Researcher: The target is a helix-turn-helix domain-containing protein from Gammaproteobacteria: MKHINSLSTTVSHLPGPQRLIRICEMLDLLNCSRTTLYRWVISGEFPAPKKRAGRTMGWTVTQYQQWLDNCC

The starting nanobody, numbered sequentially along its chain, is: QVQLVESGGGLVQAGGSLRLSCAASGFSLSGYTMNWFRRAPGKEREFVAAISGSRDNTFYTDSVQGRFTISRDHAKNTVSLQMNSLRPEDTAVYYCAALGISGGILHLYWGQGTRVTVSA

Here is the predicted structure of the unmutated complex.
Amino acid sequence: MKHINSLSTTVSHLPGPQRLIRICEMLDLLNCSRTTLYRWVISGEFPAPKKRAGRTMGWTVTQYQQWLDNCC
Amino acid sequence: QVQLVESGGGLVQAGGSLRLSCAASGFSLSGYTMNWFRRAPGKEREFVAAISGSRDNTFYTDSVQGRFTISRDHAKNTVSLQMNSLRPEDTAVYYCAALGISGGILHLYWGQGTRVTVSA
Repeated sequence: MKHINSLSTTVSHLPGPQRLIRICEMLDLLNCSRTTLYRWVISGEFPAPKKRAGRTMGWTVTQYQQWLDNCC
Repeated sequence: QVQLVESGGGLVQAGGSLRLSCAASGFSLSGYTMNWFRRAPGKEREFVAAISGSRDNTFYTDSVQGRFTISRDHAKNTVSLQMNSLRPEDTAVYYCAALGISGGILHLYWGQGTRVTVSA
């Protein structure tokens, strides 16, 4: 009897909540001040963060990806 | 001339390892946040990992967490991606990108990419 090692897995799941890049993490990734990031958001140069009940929660990895792909 | 050049791609069997390298010429990576992205056939480019310019903090997309390690070598002016426990879905062209801010101006540089193929 031959053993067949299967490395193939394909699992379709409903998407779960995305981990958000928090403000402090984004400041670190961009290496900029909070004031600079705020200005970029209000000017439209950087995407607006996700909010929950008026509180700023952070950005999705998709927002960061798309911004990098489209800037410059 | 400013350039980022990726290397280390190739063909590997599932479960194997590869180490990608991204070398900068014409500028110092010091202070730049370094990113790895990948593009699988027929798909949009997606984020893989980053190492921050200010503190060398690392960030990974969920699908590679625990398998891939991003690191910076200041002496060689390079960033590397150690890829372990490779899977067929890791097959893609891998790109590095350098992101920095100087004088309030955003600087973003992209490499040309290195191909990684993971066979079943």

Modeller: Every structure and binding outcome here is predicted, and none is measured.

Researcher: What does N35G/S52T do to the nanobody?

Modeller: It ranks lower than the starting design. In the parent sequence, N35 in CDR1 hydrogen-bonds to and rests against target Y64, while S52 in CDR2 does likewise with target D28. The variant has no reliable pose. Glycine removes the side chain that meets Y64, a plausible cost, but the mutations are not separated.

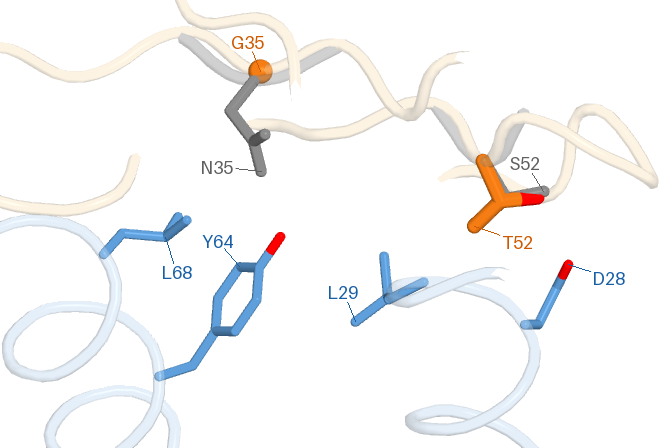
N35G/S52T is overlaid on the parent pose, with old side chains gray, new ones orange, and target D28, L29, Y64 and L68 blue. Here and below, any dashes link polar atoms that lie close in one sampled model; the text goes by what most predictions agree on, which may be fewer bonds.

Researcher: And S52R/F59W/I101W?

Modeller: Computed binding goes down. Originally, S52 bonds to target D28, F59 in CDR2 grazes target R19 and E25, and I101 in CDR3 sits against target L30 and W40. All three replacements are larger and may crowd the interface, though the variant cannot be placed with confidence.

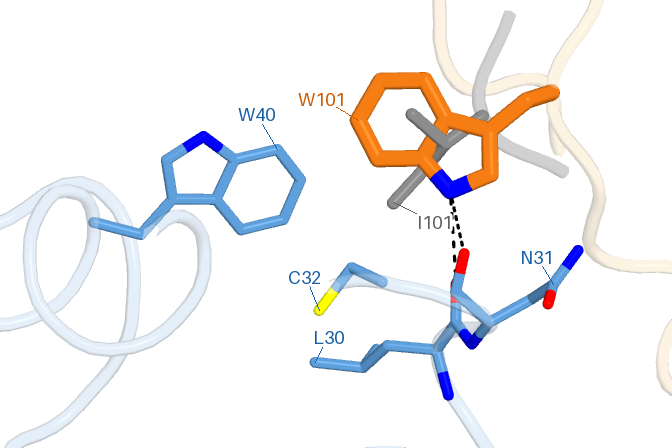
I101W is shown with target L30, N31, C32 and W40.

Researcher: How does S52R/L99V fare?

Modeller: It is expected to be a much weaker binder. L99 in CDR3 normally lies against target W67 and L68. Valine may fall short of that hydrophobic patch, and arginine may not fit where serine meets target D28. Without a trustworthy pose, both remain guesses.

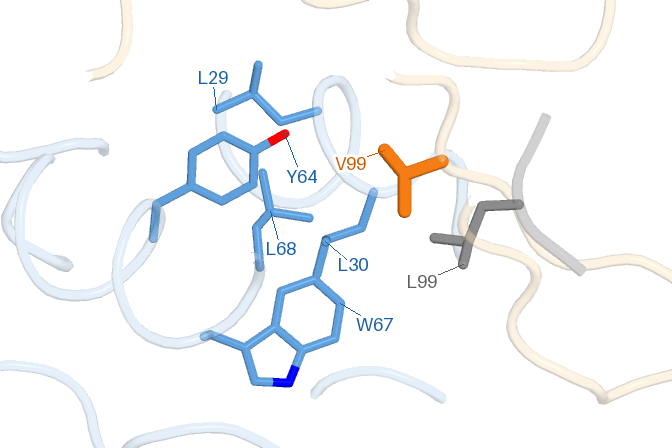
L99V is shown with target L29, L30, Y64, W67 and L68.

Researcher: What about S28D/G31L/I101V?

Modeller: That variant ranks lower. In CDR1, position 28 makes no lasting contact either way, while L31 only brushes target N31, losing glycine's backbone hydrogen bond. V101 keeps target W40 but trades L30 for C32. The pose shifts, and binder N35 stops packing against target Y64. These losses could together explain the drop.

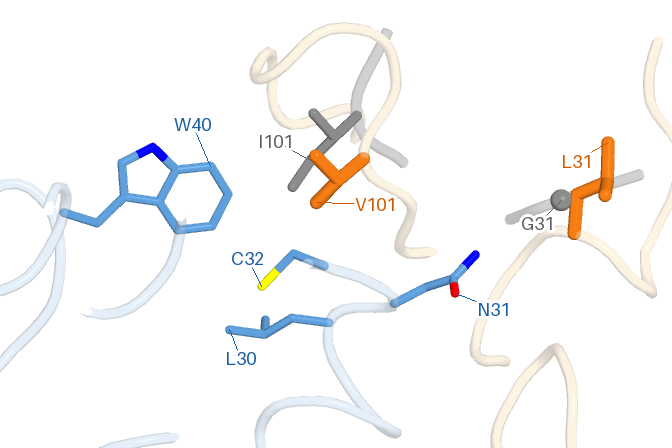
G31L/I101V appears beside target L30, N31, C32 and W40.

Researcher: What happens with T58R/I101T/L106P?

Modeller: Computed binding goes up, and this becomes the parent sequence. T101 retains contact with target W40 and hydrogen-bonds to the backbone of L30, which isoleucine's side chain cannot do. P106 in CDR3 keeps target W67 and C72, exchanging C71 for W40. Binder L99 now reaches target L30, and the backbone of binder G104 bonds to W40. Position 58 in CDR2 has no steady contact before or after, so the gain probably comes from a better-seated CDR3.

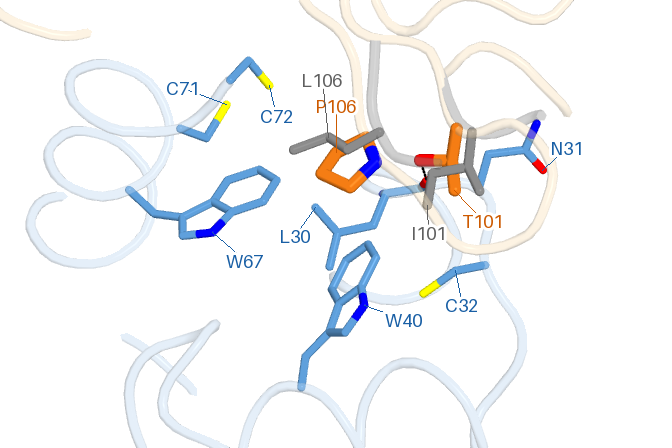
I101T/L106P is drawn with target L30, W40, W67, C71 and C72.

Researcher: From there, what does L99P/P106M do?

Modeller: It is predicted to destabilize the complex greatly. P99 loses leucine's contacts with target L30, W67 and L68, and M106 holds only W67. The nanobody shifts, gaining CDR2 contacts with target D28 and L29, but binder N57 loses its bond to D28, and framework F37 and F47 lose interactions with target Q65. Lost hydrophobic packing is a likely contributor.

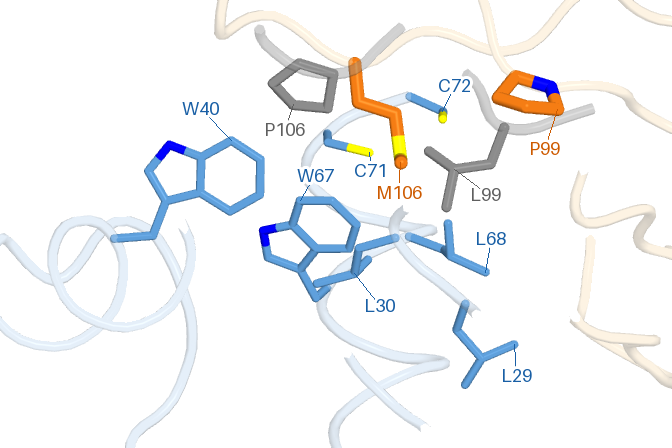
L99P/P106M is shown with target L30, W40, W67, L68 and C72.

Researcher: And L99I/G104Q?

Modeller: This ranks far lower. I99 keeps target W67 but loses L30 and L68. In CDR3, Q104 hydrogen-bonds to target R39, replacing glycine's backbone bond to W40. Isoleucine branches nearer the backbone than leucine and may fit the patch poorly, although either mutation could be responsible.

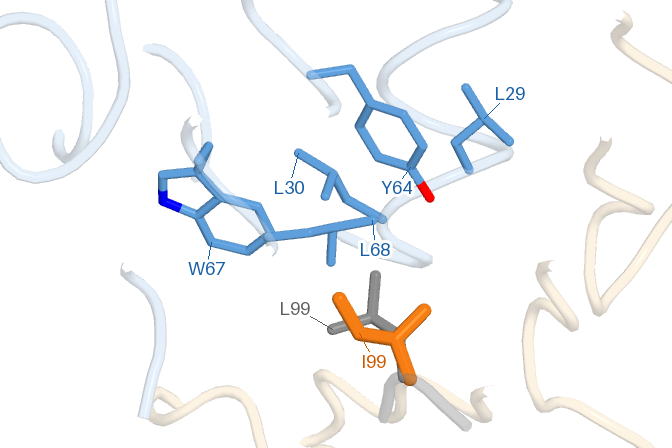
L99I appears with target L29, L30, Y64, W67 and L68.

Researcher: How about S52T/G53A?

Modeller: The variant is expected to be a stronger binder and becomes the parent sequence. In CDR2, T52 keeps its bond to target D28 and adds packing against L29, while A53 reaches target N31, where glycine made no steady contact. As the pose shifts, binder T101 meets target C32 and binder S54 loses its bond to D28. The added methyl groups may fill small gaps. S52T is evidently tolerated here, which casts suspicion on N35G in the earlier pairing.

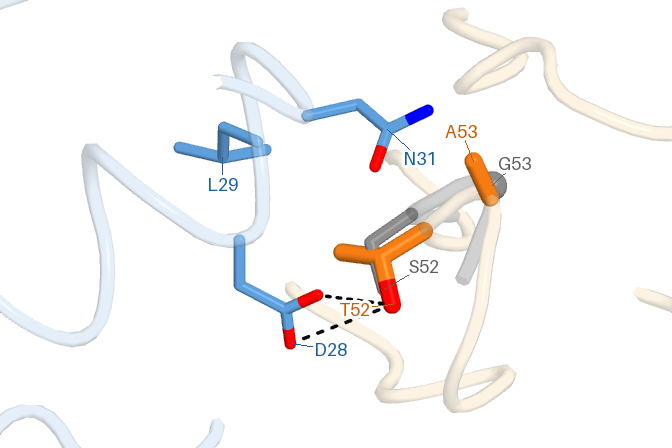
S52T/G53A is shown beside target D28, L29 and N31.

Researcher: What follows from T33E/L108V?

Modeller: Computed binding goes down sharply. T33 in CDR1 normally touches target L29 and hydrogen-bonds to its backbone, while L108 in CDR3 covers target L68, C71 and C72. No dependable pose emerges. A longer, charged glutamate may fit badly at the first site, and valine may underfill the second.

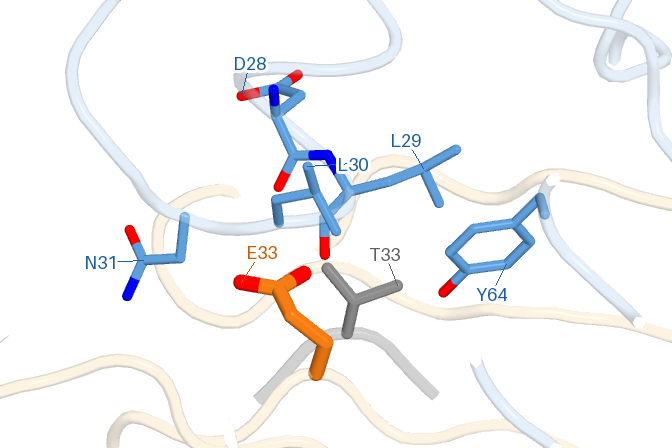
T33E is drawn with target D28, L29, L30, N31 and Y64.

Researcher: And T33D/S54N?

Modeller: It ranks far lower. D33 still touches target L29, but bonds to the backbone of L30 and N31 instead. Position 54 in CDR2 only skims target D28 and N31 either way. Binder R55 gains a salt bridge to D28, and T101 a bond to N31's backbone. However, binder T52 loses its bond to D28, while A53 and T101 lose packing on target N31 and C32, respectively. The new polar contacts apparently fail to compensate, perhaps because burying aspartate's charge is costly.

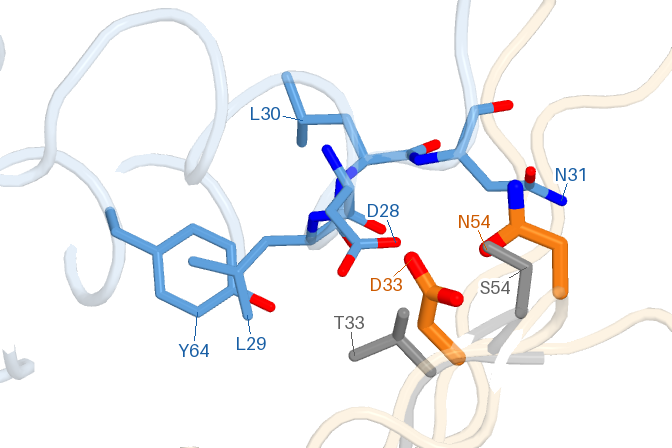
T33D/S54N appears with target D28, L29, L30, N31 and Y64.

Researcher: What does T33H/T52K/R55K give?

Modeller: A much weaker binder is expected. In the parent sequence, T33 and T52 hydrogen-bond to target L29 and D28, respectively, while R55 in CDR2 hardly reaches D28. The variant's placement is uncertain, but histidine and lysine may be too large for the threonine sites.

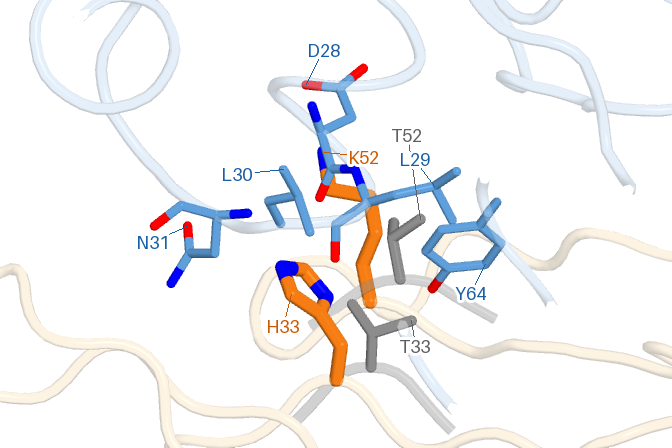
T33H/T52K is shown with target D28, L29, L30, N31 and Y64.

Researcher: What about L99F/G100T?

Modeller: It is predicted to stabilize the complex, and both mutations join the parent sequence. F99 contacts the same target residues as leucine, L30, W67 and L68, and its ring may fill that patch more fully. Next door in CDR3, T100 adds a hydrogen bond to target N31, where glycine had no steady contact. Binder P106 loses target W67. Neither mutation can take the credit alone.

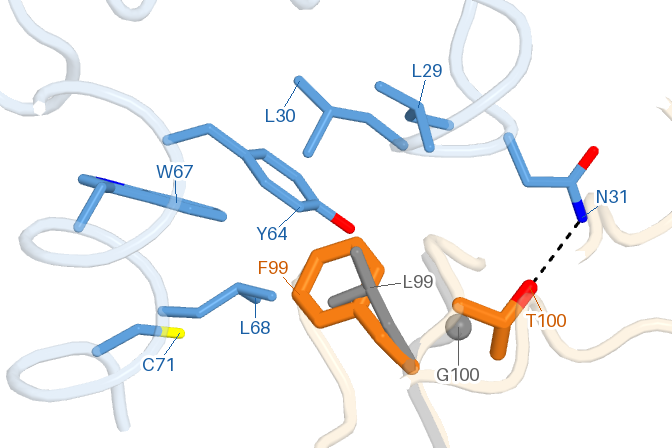
L99F/G100T is drawn with target L30, N31, Y64, W67 and L68.

Researcher: How does S28D/S54R compare?

Modeller: Computed binding is about level, so the parent sequence stays. Binder position 28 still has no lasting contact. S54 grazes target D28, and R54 grazes D28 and N31 without forming a salt bridge. Both positions seem peripheral here.

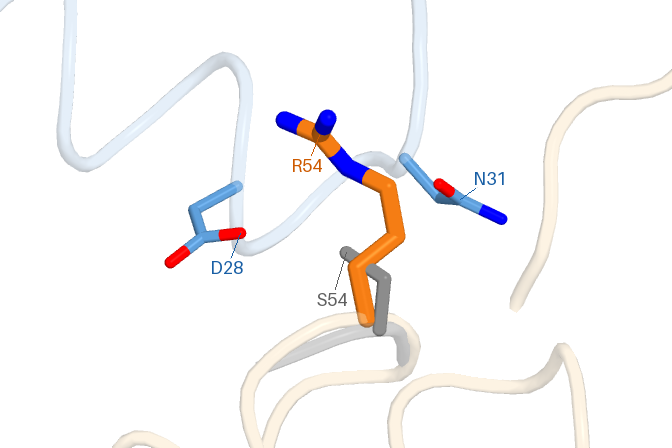
S54R is shown near target D28 and N31, with the parent overlaid on the variant's pose.

Researcher: And N35F/A53T?

Modeller: That ranks far lower. F35 lies against target Y64 and L68 but cannot make asparagine's hydrogen bond to Y64, and framework F47 loses its packing there. T53 only brushes target N31, which alanine sat against. Binder S54 regains its bond to target D28, apparently too little to offset the losses.

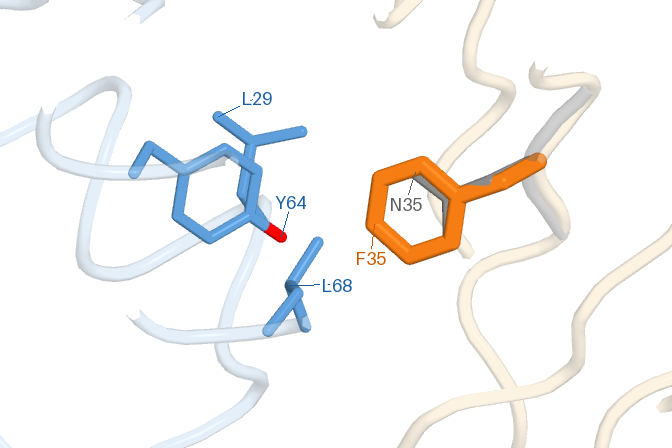
N35F is shown near target L29, Y64 and L68, with the parent overlaid on the variant's pose.

Researcher: What happens with T33Y/N35W/F99W?

Modeller: These mutations are predicted to destabilize the complex severely. They replace the small residues that hydrogen-bond to target L29 and Y64, and enlarge the ring facing target L30, W67 and L68. Crowding is plausible, though there is no reliable pose to show it.

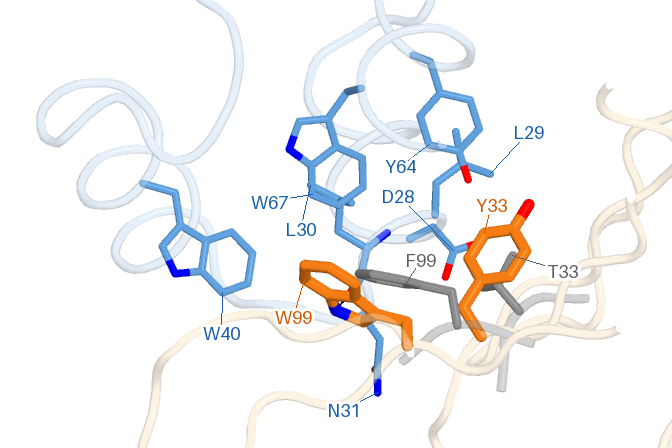
T33Y/F99W appears with target L29, L30, N31, Y64 and W67.

Researcher: How about F99P/T101I?

Modeller: Computed binding goes down steeply. Proline removes the aromatic ring that meets target L30, W67 and L68, and isoleucine lacks the hydroxyl that bonds to L30's backbone. The new contacts cannot be trusted. Since the starting design accommodates I101, and both P99 variants rank far lower, proline is the likelier cause.

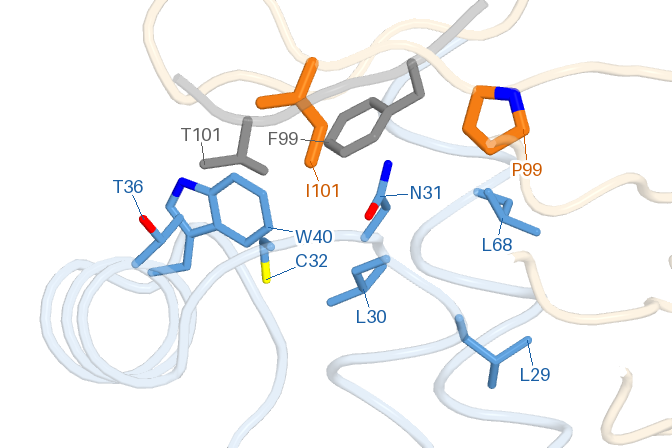
F99P/T101I is drawn with target L30, C32, W40 and L68.

Researcher: Which design ranks highest overall?

Modeller: The one carrying S52T/G53A/T58R/L99F/G100T/I101T/L106P, which is expected to be a much stronger binder than the start and has a confidently predicted interface: QVQLVESGGGLVQAGGSLRLSCAASGFSLSGYTMNWFRRAPGKEREFVAAITASRDNRFYTDSVQGRFTISRDHAKNTVSLQMNSLRPEDTAVYYCAAFTTSGGIPHLYWGQGTRVTVSA

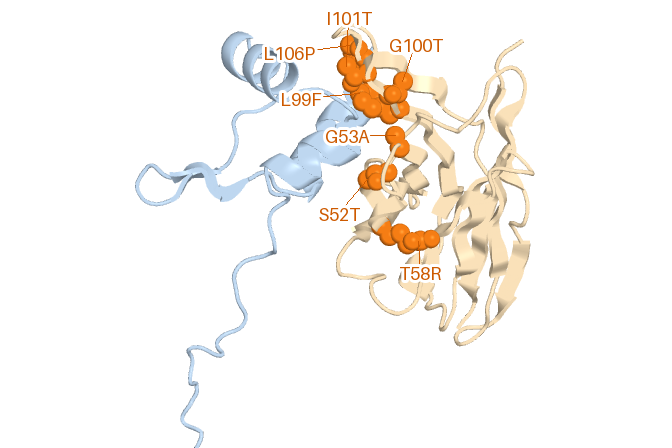
The whole final complex is shown with the target pale blue, the binder pale orange, and side chains that differ from the start as orange spheres.

Researcher: What does this target want from a binder?

Modeller: The predictions favor hydrophobic cover for target L30, W67 and L68, with phenylalanine or leucine at binder position 99. Nearby, binder P106 and L108 cover target W40, L68, C71 and C72. Framework F37, F47 and W110 line the target helix spanning V61 to L68, and binder R45 pairs with target D69, though no variant tests these four.

Along target D28 to N31, compact side chains are favored: hydrogen-bonding threonines at binder positions 33, 52, 100 and 101, and alanine at 53. Binder N35 and N57 add hydrogen bonds to target Y64 and D28, respectively.

The predictions disfavor variants with proline, valine or isoleucine at 99, acidic or bulky residues at 33, long basic residues at 52, and glycine or aromatics at 35. Because the mutations come in groups, these preferences are inferred from patterns across variants.